# Substitutions in a minibinder against an archaeal DUF4258 protein

The starting design was a 68-residue helical minibinder modelled against a DUF4258 domain-containing protein from Archaea, possibly a single domain of it.

Target sequence: MPIKLTKHALERMRLRNISKEELFDAIENPDKILNDSFGNKIVHKVKKKYLLRVFYYIEGDSKLVLTAYKTSKFDKYV

Starting binder: GSEEEEEERIMALYAQLVKNGELDNFSKEELKEIVKEMEEFLKNEKGISEEKKKLIKEAVETIKKYIQ

Predicted complex (target, then binder):
Amino acid sequence: MPIKLTKHALERMRLRNISKEELFDAIENPDKILNDSFGNKIVHKVKKKYLLRVFYYIEGDSKLVLTAYKTSKFDKYV
Amino acid sequence: GSEEEEEERIMALYAQLVKNGELDNFSKEELKEIVKEMEEFLKNEKGISEEKKKLIKEAVETIKKYIQ
């Protein structure tokens, strides 16, 4: 299933220093996947110093990434 | 998906993050940009549910108070 990036997601990735490689790895090899009430997937990928959170939804045969961010607040999301 | 559907999902997503207390993961500068995008979206929106519209409007108010 191909991964597509919205214009918004690309901008936030640049601002937050998230490479496409890191993002794709998180989606392909997630530590946890949650669902929100709007049908989005929430990917958690645990790194040494932060948790990467990626938000996407499935549109047709693609995963369309809406946004992503890093957080050091692990306990909030465990 | 149209670009309009993408934008609606993105605005609703951030509104939900606001409601869930996620603002502390974003800078003031980033939150200002998000508010501007939400306000533009609300001006130009056609056919969004009243539930999503209310959520986005409440999120705008919450963010503005937070970054005051």
């Amino acid at each position: 299933m191909p991964i597509k990036l919205t214009k918004h997601a690309l901008e936030r990735m640049r601002l937050r220093n998230i490479s496409k490689e890191e993002l794709f790895d998180a989606i392909e090899n997630p530590d946890k996947i949650l669902n929100d009430s709007f049908g989005n997937k929430i990917v958690h990928k645990v790194k040494k110093k932060y948790l990467l959170r990626v938000f996407y939804y499935i549109e047709g045969d693609s995963k369309l990434v809406l946004t992503a961010y890093k957080t050091s607040k692990f306990d909030k999301y465990v | 998906g149209s670009e309009e559907e993408e934008e609606e999902r993105i605005m609703a997503l951030y509104a939900q993050l606001v409601k869930n207390g996620e603002l502390d993961n974003f800078s003031k500068e980033e939150l200002k940009e998000i508010v501007k995008e939400m306000e533009e979206f609300l001006k130009n929106e056609k056919g969004i549910s009243e539930e999503k519209k209310k959520l986005i409007k409440e999120a705008v108010e919450t963010i503005k108070k937070y970054i005051q």

The binder's first helix lay across the target's sheet, against target F55, Y57 and L66. The following loop reached target Y69, K76 and Y77, glutamates on the second helix paired with target R12 and R16, and the third helix touched target F38. All structures and binding outcomes were computed, not measured.

## The first helix on the sheet

The first step, I10L/L13S, was predicted to weaken binding greatly. Both binder positions lost their packing against target L66, and binder Y14 lost its hydrogen bond to target T67. A small, polar serine probably covered this hydrophobic patch poorly, though its effect could not be separated from that of I10L.

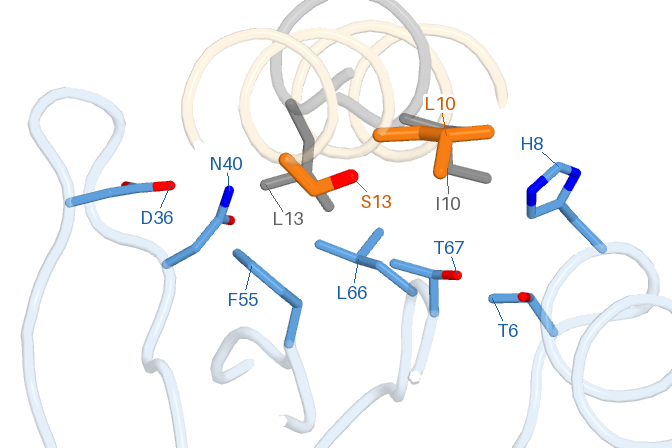
I10L/L13S near target H8, F55, L66 and T67, with old side chains gray, new ones orange and target residues blue. The close-ups each come from a single predicted structure, whose polar contacts are dashed; the text counts only contacts that most of the models share.

With L13F alone, predicted binding was also much weaker. The ring still met target F55 but touched target T67 instead of L66, while binder Y14 stopped packing on that threonine. Phenylalanine preserved the hydrophobic character, so its bulk or shape was the likely problem.

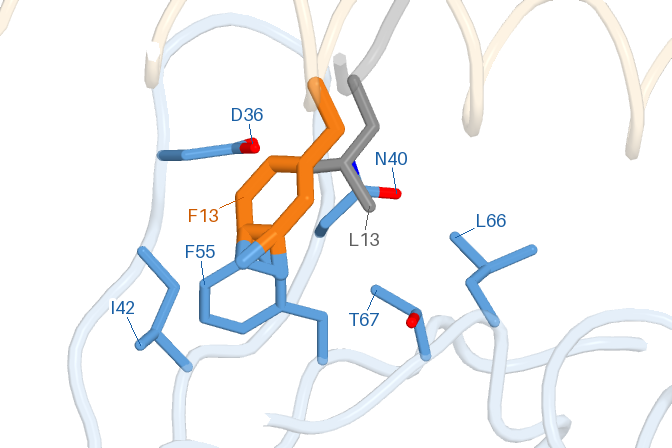
L13F beside target F55, L66 and T67.

I10V/Y14F weakened predicted binding. Binder V10 retained the contacts with target H8 and L66, whereas F14, lacking the tyrosine hydroxyl, lost both the hydrogen bonds and the packing with target H8 and T67. This pointed to Y14F, although the shorter valine may have contributed.

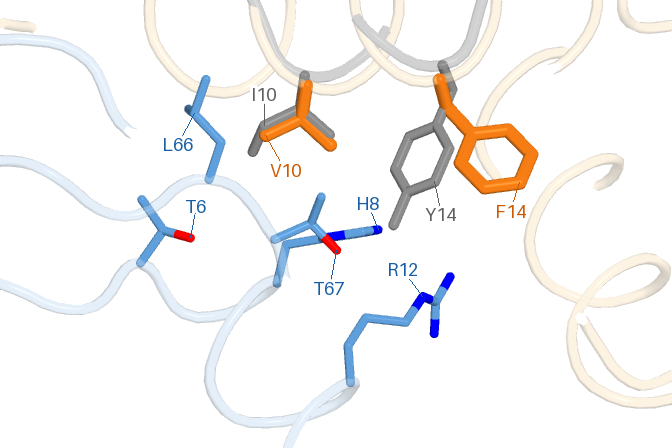
I10V/Y14F with target H8, R12, L66 and T67.

## The second helix and the preceding loop

E30D was predicted to strengthen binding. The aspartate kept the salt bridges to target R12 and R16 and added packing on target L15, while binder Y14 and F26 gained contacts with target R16. The shorter acid may have drawn that arginine into a more closely knit interface. This design became the running best.

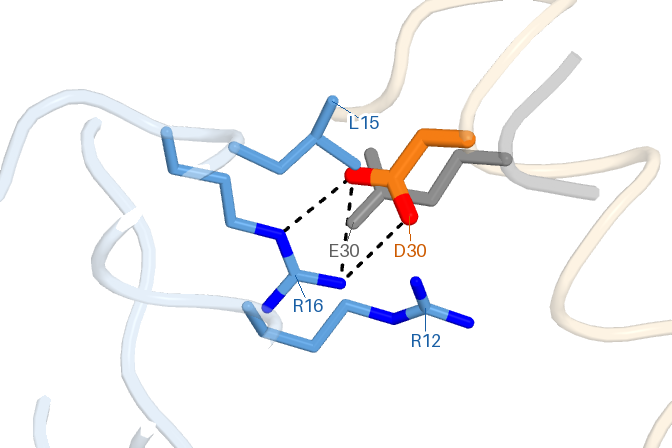
E30D facing target R12, L15 and R16.

Predicted binding fell sharply when I10M/E22L was added. Binder M10 kept the isoleucine's partners and also reached target T67. In the loop, L22 packed against target K76 and Y77 but could not replace the glutamate's salt bridge to target R53 or its hydrogen bonds to target Y69 and Y77. Losing that polar network was a plausible cause, though neither substitution was tested alone.

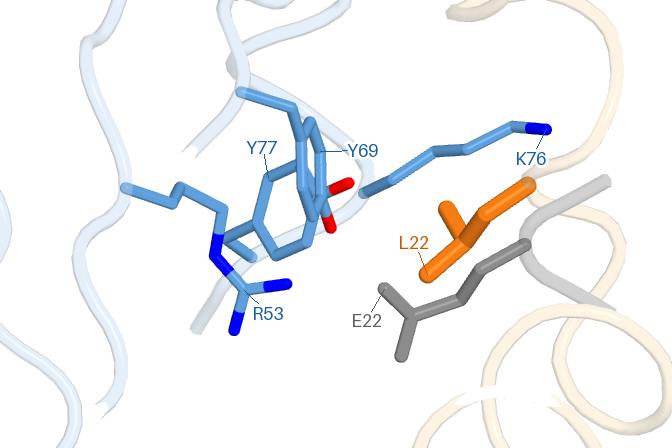
E22L among target R53, Y69, K76 and Y77.

## Along the first helix

R9Q left predicted binding about the same, and the running best stood. Like arginine, glutamine hydrogen-bonded to target N40 and the backbone of target F38, and lay against target Y57 and L66. The positive charge therefore seemed dispensable.

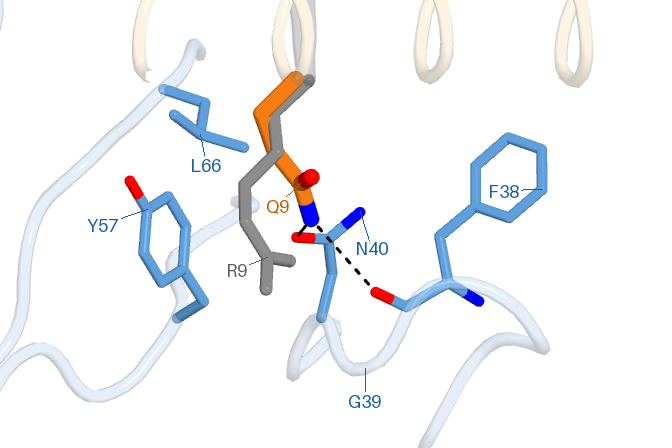
R9Q near target F38, N40, Y57 and L66.

The next step, E6R/L13V, made predicted binding stronger. Binder E6 had packed on target T6 and L64; R6 kept the latter contact and formed a salt bridge with target E59. Binder V13 stayed on target F55 but no longer reached target L66, so that contact was evidently not essential. The new charge pair may have driven the gain, but the substitutions were only tested together. Both joined E30D in the running best.

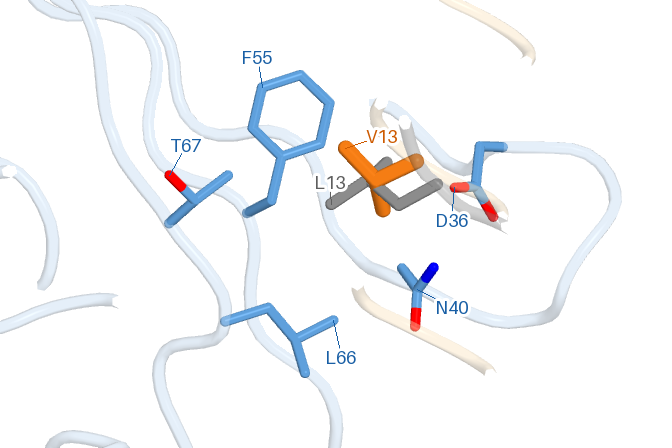
L13V beside target F55, L66 and T67.

N20Y made no appreciable difference to predicted binding and was not kept. This position, at the end of the first helix, bonded to target K76 through its backbone, which either residue could supply.

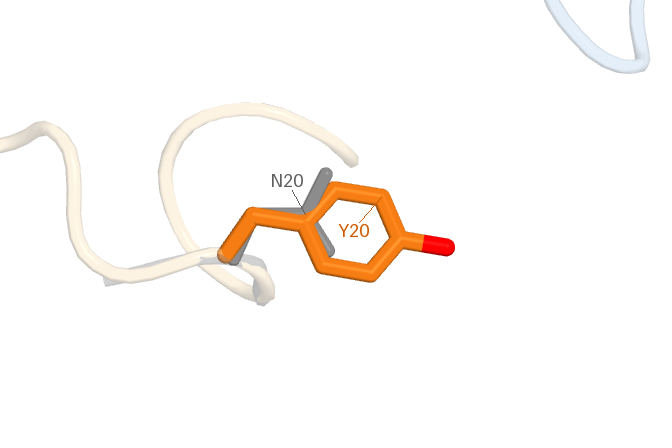
N20Y on the binder, with no target residue near enough to be drawn.

## Around the rim

With I34E, predicted binding was essentially unchanged, so isoleucine stayed. On the second helix it had only grazed target R12 and R16, whereas glutamate formed salt bridges with both. Binder D30 already paired with these arginines, and another acid may have gained too little to outweigh the cost of shedding water.

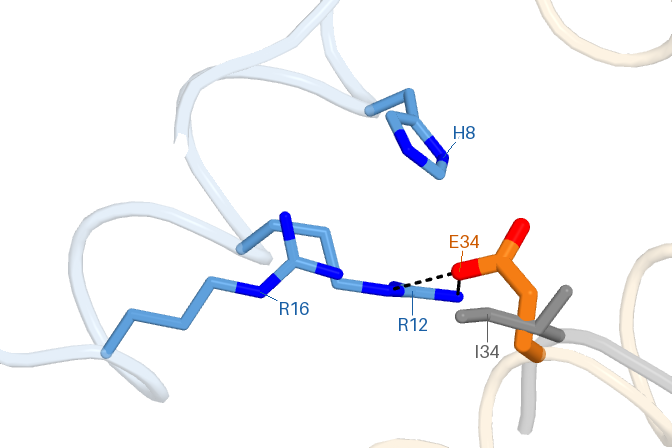
I34E near target H8, R12 and R16.

R9Q/A12L neither strengthened nor weakened predicted binding noticeably, and was set aside. Glutamine again reproduced the arginine's contacts. Leucine packed on target F38 as alanine had, its extra bulk finding no new partner.

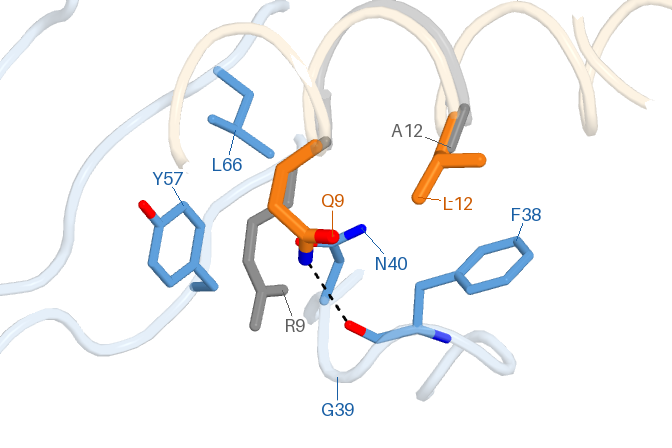
R9Q/A12L with target F38, N40, Y57 and L66.

After G1N, predicted binding remained level with the running best, which was retained. The binder's terminal glycine had only brushed target E59, and asparagine made no lasting contact, suggesting that little depended on this position.

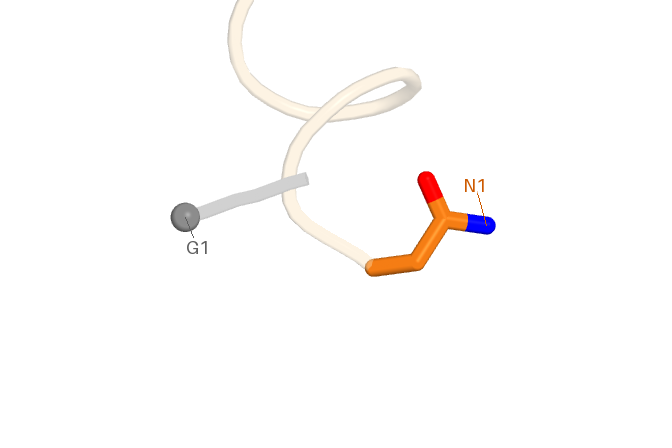
G1N, with the old binder laid onto the new pose and no target residue near enough to be drawn.

## The sheet and the target's arginine-bearing helix

R6I/V13K was predicted to weaken binding substantially. Isoleucine gave up the salt bridge to target E59. Lysine left target F55 to hydrogen-bond with target N40 and pack on target Y57 and L66, while binder R9, A12 and Y14 each lost a contact. Both the broken charge pair and a charge placed in a hydrophobic patch could have been costly.

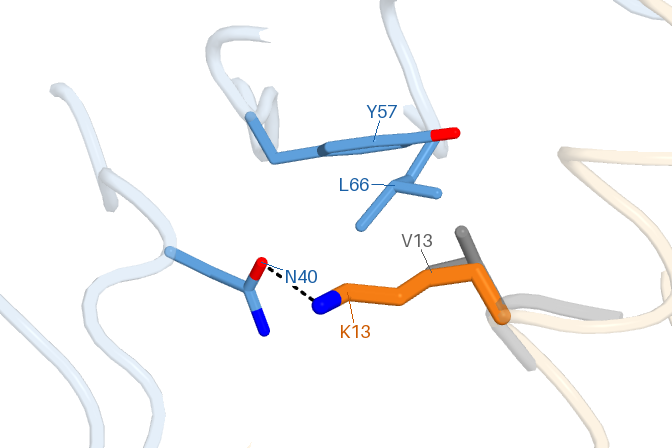
V13K near target N40, Y57 and L66, with the old binder laid onto the new pose.

Predicted binding was far weaker with L17F/F26S. Binder F17 kept the leucine's contacts with target F55 and Y69 and added target T67. Binder S26 hydrogen-bonded to target R16 but lost the ring's packing on that residue and on target Y69. Removal of the aromatic surface, crowding at position 17, or both may have been responsible.

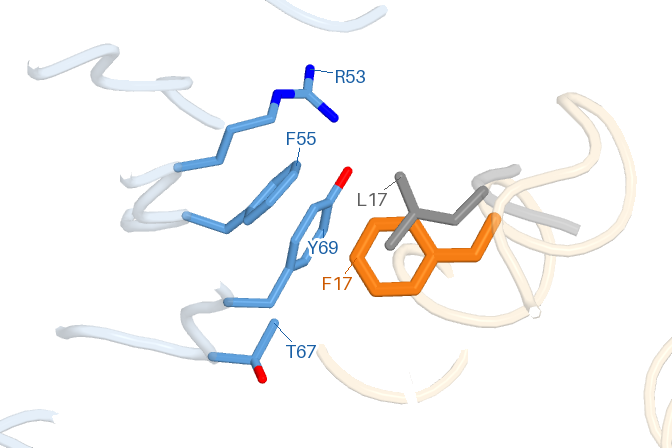
L17F among target R53, F55, T67 and Y69.

Y14E had little net effect on predicted binding and was not carried forward. Glutamate lost the tyrosine's contacts with target H8, but kept a hydrogen bond to target T67 and formed salt bridges with target R12 and R16. Unlike the earlier phenylalanine, it offered polar interactions that apparently made up for those removed.

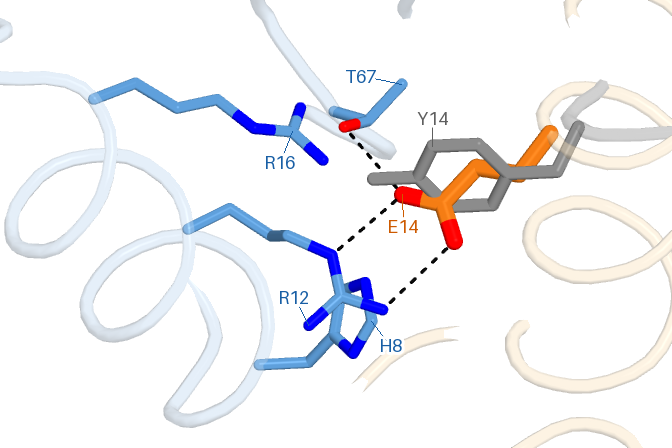
Y14E beside target H8, R12, R16 and T67.

## The binder's loop and third helix

D24E/F26E brought a large drop in predicted binding. Binder position 24 switched its salt bridge from target K73 to target K76. Binder E26 paired with target R16 but lost the packing on target R16 and Y69, and binder L17 also lost touch with that tyrosine. As with serine, a polar contact seemed a poor replacement for the ring, although F26 was never changed alone.

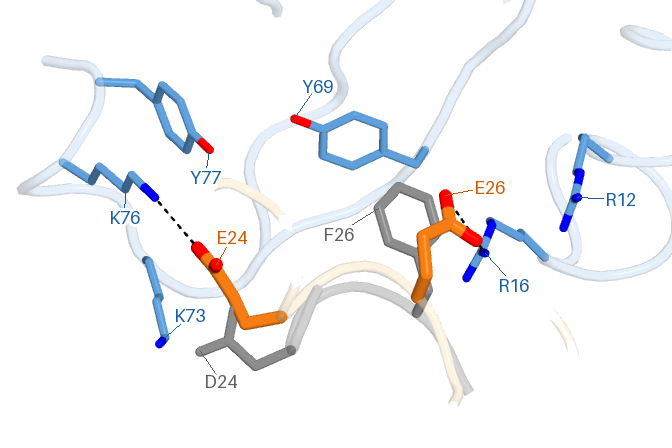
D24E/F26E with target R16, Y69, K73 and K76.

K52H left predicted binding much as it was, and was not adopted. Histidine rested on target F38 just as lysine had, suggesting that this third-helix contact did not depend on a particular side chain.

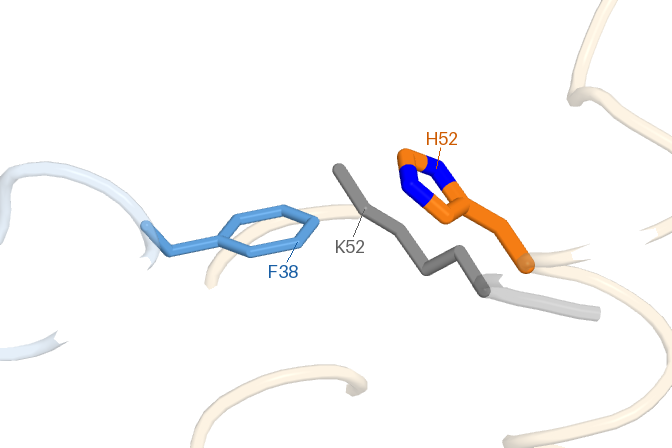
K52H beside target F38.

## The whole interface

The best design overall carried E6R/L13V/E30D. Its predicted binding was stronger than the starting design's, and its interface was modelled with confidence.

Final binder: GSEEEREERIMAVYAQLVKNGELDNFSKEDLKEIVKEMEEFLKNEKGISEEKKKLIKEAVETIKKYIQ

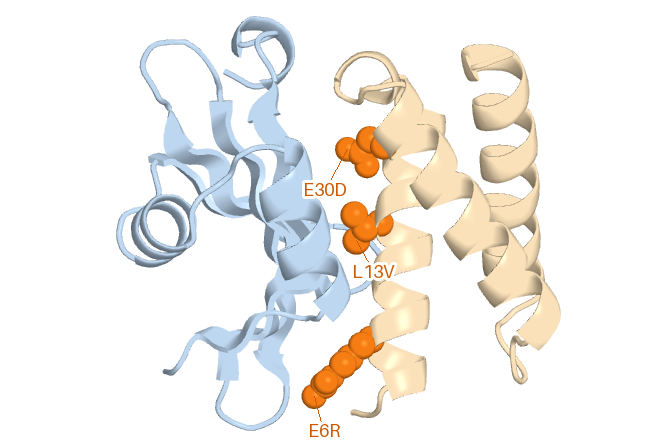
The final complex, with the target pale blue, the binder pale orange and the side chains of E6R/L13V/E30D as orange spheres.

Over the target's sheet, the predictions favored compact aliphatic side chains: binder I10 against target H8 and L66, valine or leucine at position 13 against target F55, and binder L17 against target F55 and Y69. They also favored keeping the aromatic ring of binder F26 on target R16 and Y69.

Around this packing, they favored complementary charges: arginine at binder position 6 for target E59, glutamate at 22 for target R53, and the short aspartate at 30 for target R12 and R16. Binder positions 9 and 14 appeared to need hydrogen-bonding groups, accepting arginine or glutamine at the former and tyrosine or glutamate at the latter. The substitutions tried at binder positions 1, 12, 20, 34 and 52 made little difference.

The clearest thing to avoid was a bulky ring at binder position 13. Paired substitutions also argued, less directly, against polar or charged residues there, replacing I10 or F26, and stripping the polar groups from positions 14 and 22.